# The interface between a minibinder and an LpdD-like protein

The surface covered by the binder is a mostly helical face of the LpdD-like chaperone-like domain-containing protein from Lactobacillus, with a strand along one edge. Phenylalanine, leucine and isoleucine side chains form a nonpolar patch, bordered by charged residues, many of them basic. The binder is a helical miniprotein of 77 residues. Nothing here has been assayed: structures and effects on binding alike are a model's predictions.

Target sequence: MKKTLTVAKSFQLKADCLLNNQDLLVNLTGGNIPHIGGVVTFDQKTKEETVVKFASHDGRLHKDIFLAQRLAEKIEKKLPGNLVINAGVHIDGISKEQIDDSFVMTDEIAKKILVWVQEETANFKDPTYTTHLKRDVSGKLI

Starting binder sequence: SRAVLLKRFKQYAKKYNLQLTEKETQEELDAFMARQKDLIEAFDESGGDDYFDVSLVYSNMKSYVMDLAAAQAAANQ

Predicted complex (target, then binder):
């Protein structure tokens, strides 16, 4: 299942979402150069969050990893499965207004993601496994 | 920089009616800082001069305190 979610204020923030069964992958991008700045993962079974950071060309951390962590904080405990978020938000000469908007827009994207995932997984059930297979006279499982 | 973050944490706790002992305040600030490790390091390295890092630390802290306050209010009902 795929969905593109957008929010716009002083710039546009976009989440390209891929839902593999109950597991969610999010590509969070904004500004003029989408990229891979950092990756946040959340394991729904262990409740472990992992952060992978990529160096920028000037040796500083990509600040968009912090937006990915903010997004993860808002959604990870409310999702049915595992989470992977890439953040690649880049705005040359970003203003204070655009910085402040990035936090608000990230939170709005989080709300949109949760609504969409709930809609797509509302009737999902885990597979049922049995240690005893019963068959009728025709060979059908009962 | 912990002292600066502690002061702001207490200001948010007062603002949003979060009732914590001093020990609980220290424990919650430690938990917040541990979750935000890389951001707190960036905040410290800039000496508080980076608008993005400062604004995000405090926005994350505000959300953390509001969530605690909401949970505390729900438990008291």

All mutations are in the binder. Each mutant is made from, and compared with, the best design so far, called the parent.

## Helix 2 and the edge of the patch

The mutation p.Leu39Val shortens a helix 2 side chain that rests against target Phe66. Once it is adopted, the binder is predicted to hold the target more loosely. Val39 still meets Phe66, but binder Asp38 no longer leans on target Lys53, nor binder Phe52 on target Leu67. The smaller, β-branched residue may alter how the helices sit, and Leu39 stays.

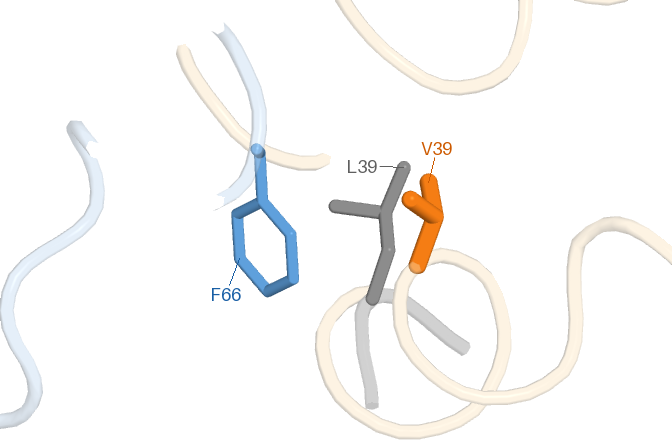
The p.Leu39Val site beside target Phe66, with the old side chain gray, the new one orange and the target blue. These views use one predicted model apiece and draw its polar contacts as dashes; the discussion ignores those that don't recur across predictions.

Also in helix 2, p.Gln36Asn + p.Asp38Leu replaces a glutamine without lasting target contact and an aspartate that lies against target Lys53 and Phe66, forming a salt bridge with the lysine. The pair likely makes a tighter binder than the parent, according to the model. Asn36 stays clear of the target, while Leu38 settles on target Val51 in the strand. Nonpolar contact may be worth more here than an exposed ion pair, although neither mutation is tested alone. Both are carried forward.

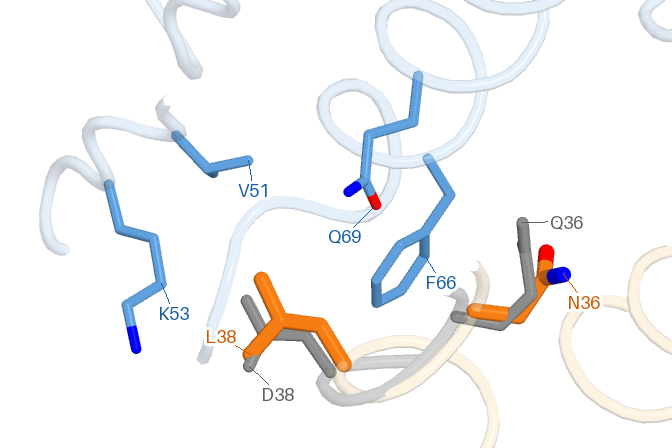
The p.Gln36Asn + p.Asp38Leu mutant, with target Val51, Lys53, Phe66 and Gln69.

## The loop, helix 3 and the nonpolar patch

The mutant p.Asp50His + p.Tyr51Lys + p.Ser59Met + p.Asn60His alters helix 3 and the preceding loop. In the parent, Asp50 pairs with target Lys63, Tyr51 lies against target Lys96, Ile99 and Asp100 and hydrogen-bonds to the last, and Ser59 and Asn60 hydrogen-bond to target Arg70. If these mutations are made, the binder is expected to bind far worse. No reliable placement emerges. Removing an acid and adding a lysine near target lysines is plausibly unfavorable, but the individual effects cannot be separated.

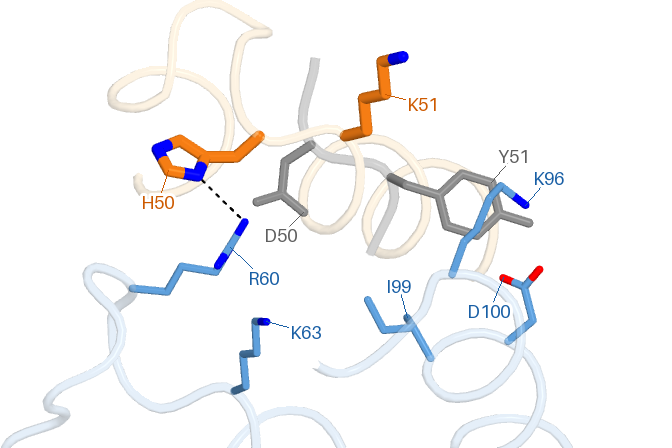
The p.Asp50His and p.Tyr51Lys sites, with target Lys63, Lys96, Ile99 and Asp100.

In helix 3, p.Ser55Trp puts an indole where a small serine touches target Phe103. With it in place, predicted engagement is far worse than the parent's. The model cannot settle on a bound arrangement, perhaps because tryptophan needs more room than the gap between the helices offers.

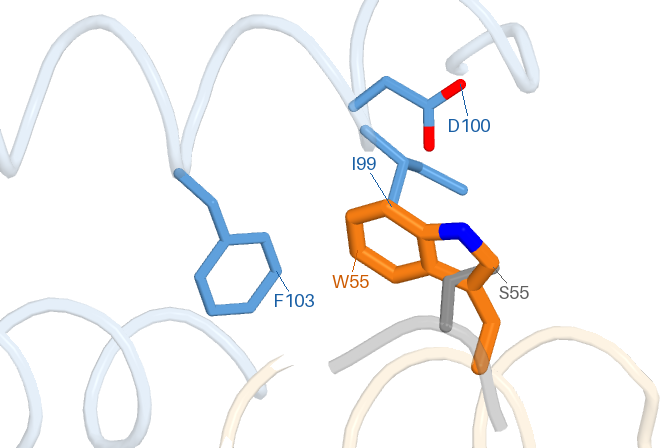
The p.Ser55Trp site, with target Ile99, Asp100 and Phe103.

The combination p.Leu38Tyr + p.Tyr51Gln + p.Phe52Val + p.Asp53Glu changes the leucine on target Val51, the tyrosine bonded to target Asp100 and an aspartate paired with target Lys63. It also replaces Phe52, which nestles among target Lys63, Phe66, Leu67, Ile99 and Phe103. In essence, it pushes predicted binding sharply downward. The complex becomes uncertain. Losing the neighboring aromatic rings of helix 3 is a likely cause, though the other mutations may contribute.

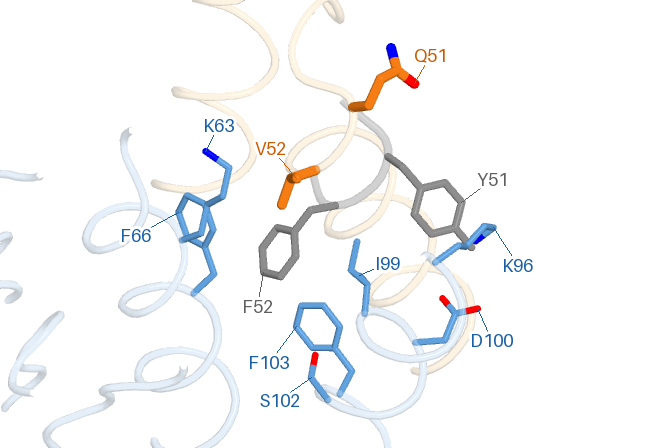
The p.Tyr51Gln and p.Phe52Val sites, with target Phe66, Lys96, Ile99 and Phe103.

The mutation p.Ala42Val enlarges a helix 2 residue touching target Phe66. Once it is introduced, the modelled binder holds the target about as before. Val42 keeps that contact, while binder Leu38 shifts from target Val51 to Phe66. The exchange appears even, and the parent keeps alanine.

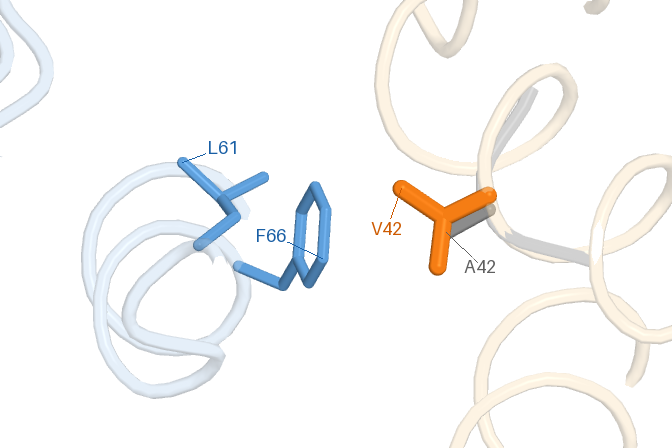
The p.Ala42Val site, with target Leu61 and Phe66.

In helix 3, p.Leu56Ile reshapes a side chain lying against target Phe66 and Phe103. The predicted result is a looser binder than the parent. Ile56 reaches the same rings, so the contacts do not explain the loss. Branching nearer the backbone may fit the helix less comfortably.

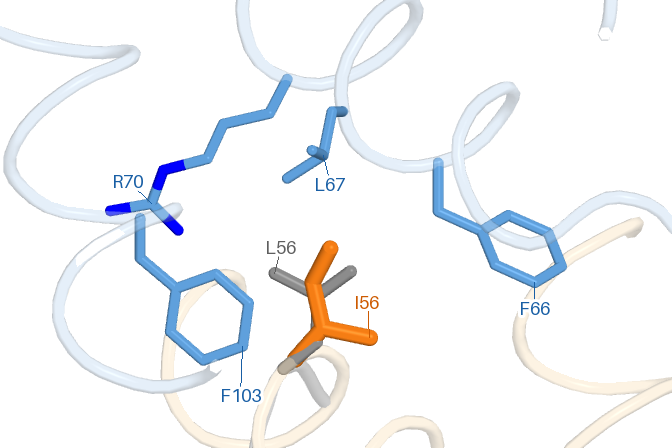
The p.Leu56Ile site, with target Phe66, Leu67, Arg70 and Phe103.

## The charged rim

Farther along helix 3, p.Ser63Glu replaces a serine that hydrogen-bonds to target Lys74. If this change is made, the binder is expected to bind about equally well. Glu63 forms a salt bridge with Lys74 but also approaches target Asp107, so attraction and repulsion may cancel. The parent is retained.

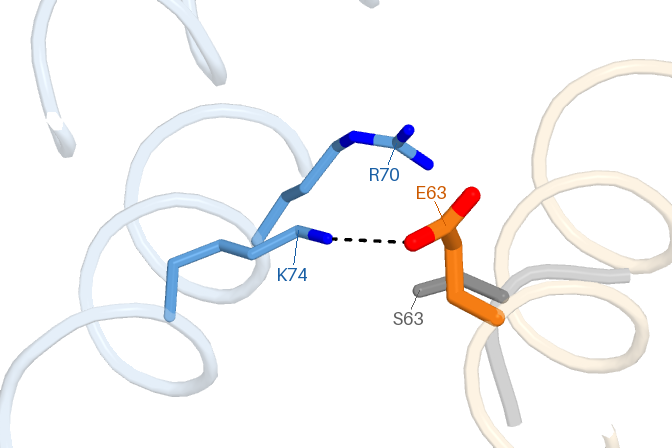
The p.Ser63Glu site, with target Arg70 and Lys74.

The mutation p.Arg35Asn removes a helix 2 arginine that forms salt bridges with target Glu49, Glu73 and Glu76. With asparagine in place, the target is engaged about as well as by the parent in the model. Asn35 merely grazes target Gln69, suggesting that these ion pairs add little once competition from water is considered. Arg35 nevertheless stays.

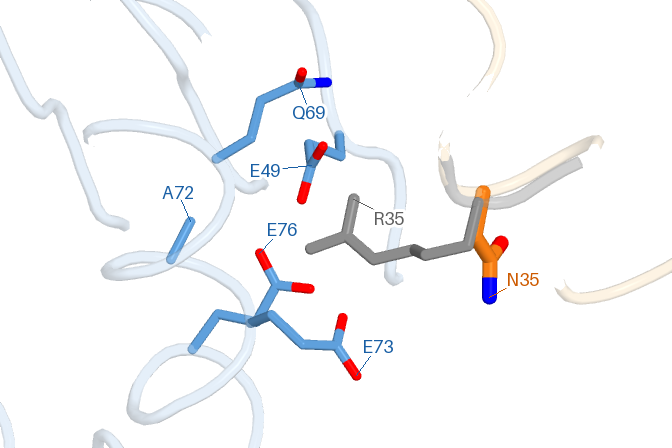
The p.Arg35Asn site, with target Glu49, Gln69, Glu73 and Glu76.

With p.Ser63Asp, the serine bonded to target Lys74 becomes a short acidic residue. Put simply, this moves predicted binding upward. Asp63 makes salt bridges to target Arg70 as well as Lys74, despite lying near target Asp107. Since glutamate brings the same charge without benefit, the shorter side chain probably positions its carboxylate better. This mutant becomes the parent.

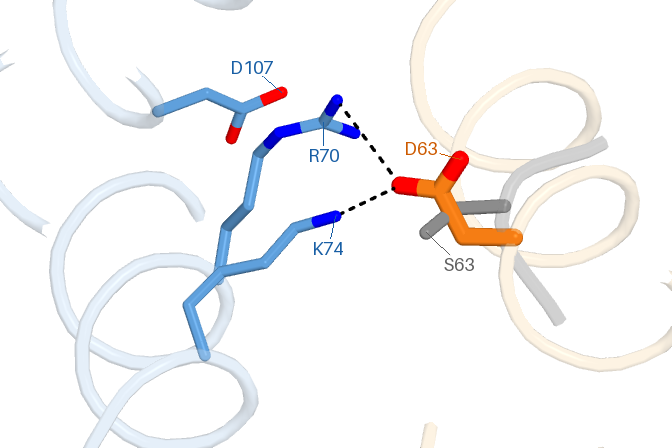
The p.Ser63Asp site, with target Arg70, Lys74 and Asp107.

## Around target Phe66 and Phe103

The mutation p.Phe52Met substitutes a flexible chain for the ring seated among target Lys63, Phe66, Leu67, Ile99 and Phe103. Once it is made, the binder's predicted hold is looser. Met52 loses Phe66 while keeping the other neighbors, which suggests that a broad, rigid ring spans this hollow better.

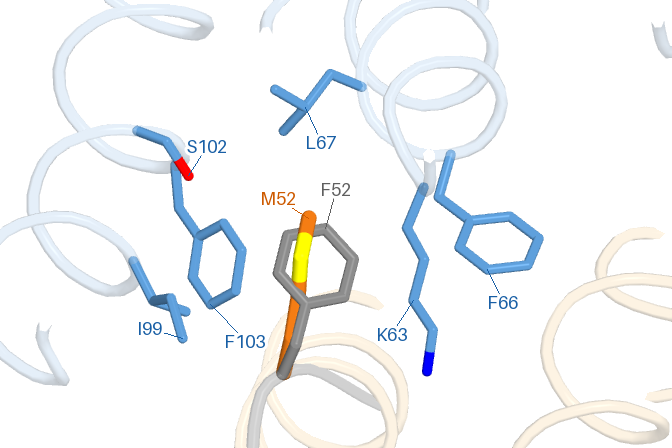
The p.Phe52Met site, with target Lys63, Phe66, Leu67, Ile99 and Phe103.

The next mutant is p.Leu38Ser + p.Tyr51Phe + p.Asp53Glu + p.Leu56Phe. In this parent, Leu38 touches target Val51 and Lys53, Tyr51 bonds to target Asp100, Asp53 pairs with target Lys63, and Leu56 meets target Phe66 and Phe103. The set is predicted to make a far looser binder. Its position on the target is unresolved. Crowding at position 56, loss of the tyrosine hydroxyl and reduced strand contact are all possible causes.

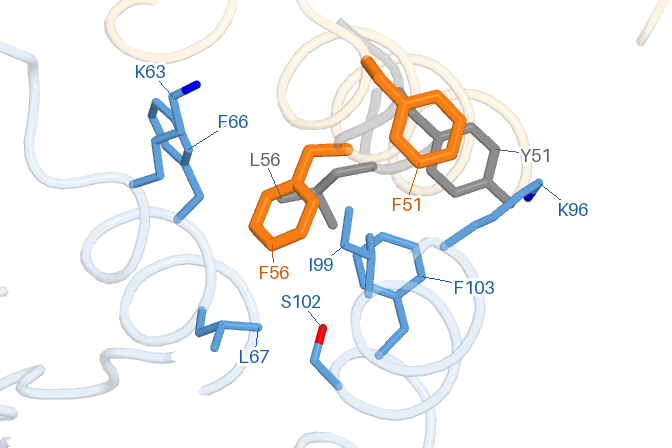
The p.Tyr51Phe and p.Leu56Phe sites, with target Phe66, Lys96, Ile99 and Phe103.

In helix 3, p.Ser59Glu introduces an acid where serine hydrogen-bonds to target Arg70. If it is made, the binder is predicted to bind about as well as the parent. Glu59 lies against target Phe103 instead of pairing with the arginine, perhaps trading a hydrogen bond for packing of similar value. It is not retained.

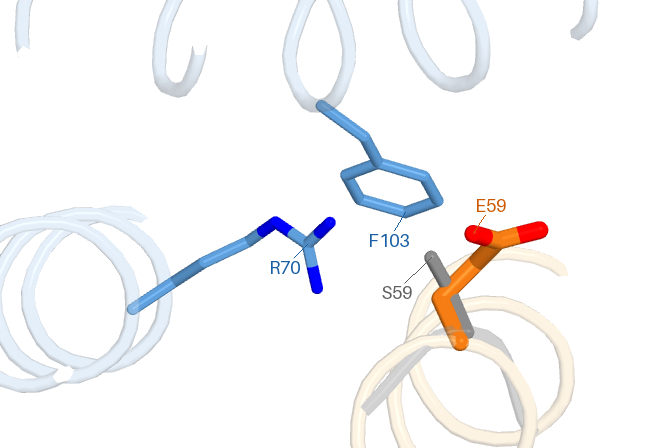
The p.Ser59Glu site, with target Arg70 and Phe103.

The combination p.Ala34Asn + p.Phe43Leu + p.Asp53Ile + p.Ser59Leu alters two helix 2 residues lacking persistent target contact, together with the aspartate paired with target Lys63 and the serine bonded to target Arg70. With these in place, modelled engagement is better than the parent's. Ile53 rests against target Lys63 and Phe66, and Leu59 against target Arg70 and Phe103, while Asn34 and Leu43 remain outside the interface. Lysine and arginine have long aliphatic stems, so the new side chains plausibly extend the nonpolar contact, although no mutation can be credited alone. All four pass into the new parent.

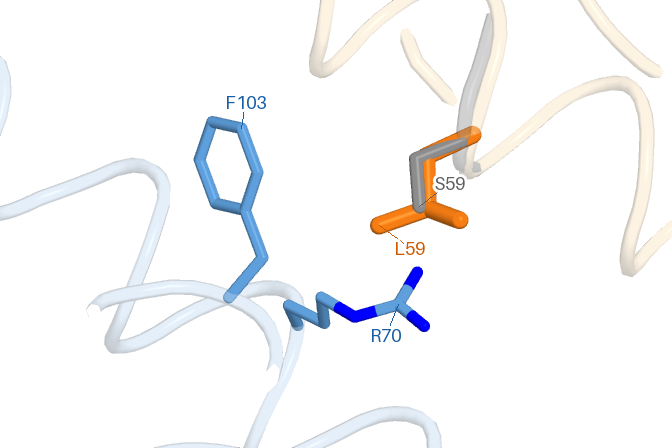
The p.Ser59Leu site, with target Arg70 and Phe103.

In p.Glu28Met + p.Asn34Gln + p.Tyr51Met + p.Leu56Met, the helix 2 positions make no regular target contact, whereas Tyr51 meets target Lys96, Ile99 and Asp100, and Leu56 meets target Phe66 and Phe103. Overall, the set drives computed binding steeply downward. Met51 keeps Lys96 and Ile99 but loses Asp100 and its hydrogen bond. Met56 adds target Leu67 and Arg70, binder Asp50 now rests on target Lys63, and binder Ser55 bonds to target Lys96. These additions apparently cannot replace the fit of tyrosine, leucine or both.

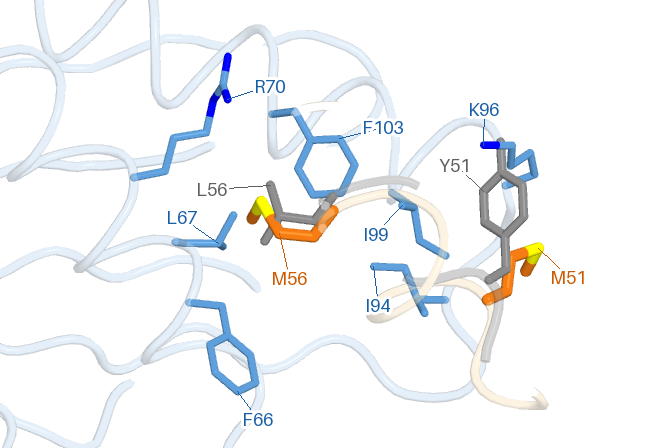
The p.Tyr51Met and p.Leu56Met sites, with target Phe66, Leu67, Arg70, Lys96, Ile99 and Phe103.

## Along the binding face of helix 3

The mutation p.Asp63Trp replaces the carboxylate linking target Arg70 and Lys74. Once it is adopted, the binder is predicted to bind far more loosely. No trustworthy bound structure results, and both lost charge and added bulk may be responsible.

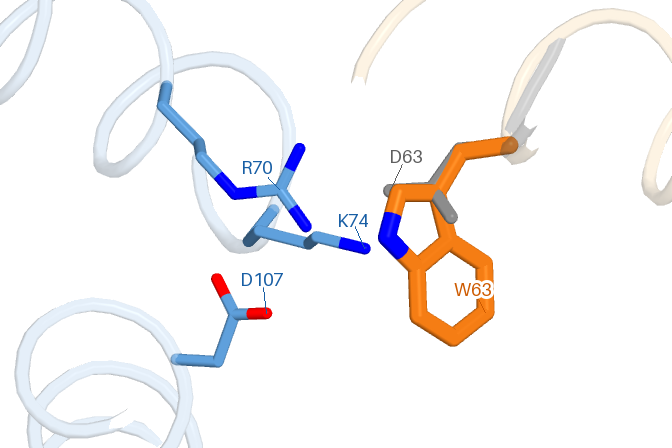
The p.Asp63Trp mutant laid onto the parent's pose, with target Arg70, Lys74 and Asp107.

With p.Asp63Tyr, the same partner of target Arg70 and Lys74 becomes a phenol. In the model, this makes a much looser binder than the parent. Placement is again uncertain. Because uncharged serine supports a bound complex in earlier designs, bulk probably matters in addition to charge. Asp63 stays.

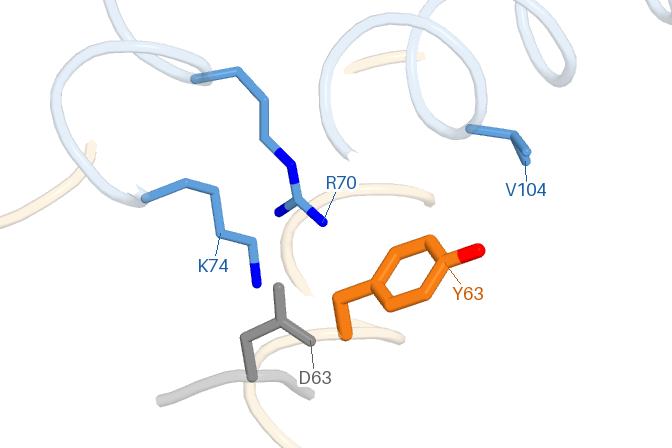
The p.Asp63Tyr site, with target Arg70, Lys74 and Val104.

The pair p.Phe52Leu + p.Ser55Asn changes the ring in the middle of the nonpolar patch and the serine against target Phe103. If both are made, the binder is expected to bind far worse. Leu52 retains target Lys63, Ile99 and Phe103 but loses Phe66 and Leu67, while Asn55 only brushes target Asp100 and Phe103. As with methionine at position 52, incomplete filling is a plausible cause, though Asn55 may share responsibility.

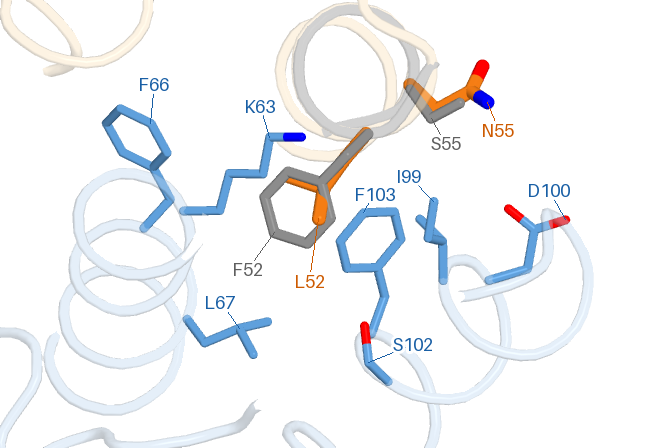
The p.Phe52Leu + p.Ser55Asn mutant, with target Phe66, Leu67, Ile99, Asp100 and Phe103.

## The interface as a whole

The best design carries p.Ala34Asn + p.Gln36Asn + p.Asp38Leu + p.Phe43Leu + p.Asp53Ile + p.Ser59Leu + p.Ser63Asp. It is predicted to bind far better than the starting design, and its interface is modelled with confidence.

Final binder sequence: SRAVLLKRFKQYAKKYNLQLTEKETQEELDAFMNRNKLLIEALDESGGDDYFIVSLVYLNMKDYVMDLAAAQAAANQ

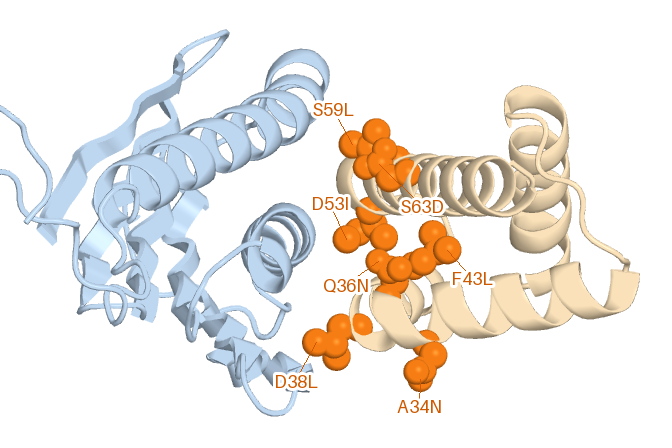
The final complex, with the target pale blue, the binder pale orange and side chains that differ from the start as orange spheres.

The predictions favor a closely fitted nonpolar face over target Phe66, Leu67, Ile99 and Phe103. On the binder, this means an aromatic ring at position 52 and leucines at 39 and 56, where even conservative replacements lose ground. Position 55 appears to need a small residue, while 42 accepts alanine or valine. Tyr51, bonded to target Asp100, seems worth keeping, although it is only ever changed alongside other residues.

Around that core, the favored designs have aliphatic residues at binder positions 38, 53 and 59, each introduced with other mutations. The clearest polar preference is aspartate at binder position 63, within reach of target Arg70 and Lys74. Binder Asp50 and Asn60 keep polar contacts whose separate value is untested, whereas the salt bridges of Arg35 appear dispensable. The predictions argue against large aromatics at binder positions 55 and 63, β-branching at 39 and 56, and any loss of the ring at 52.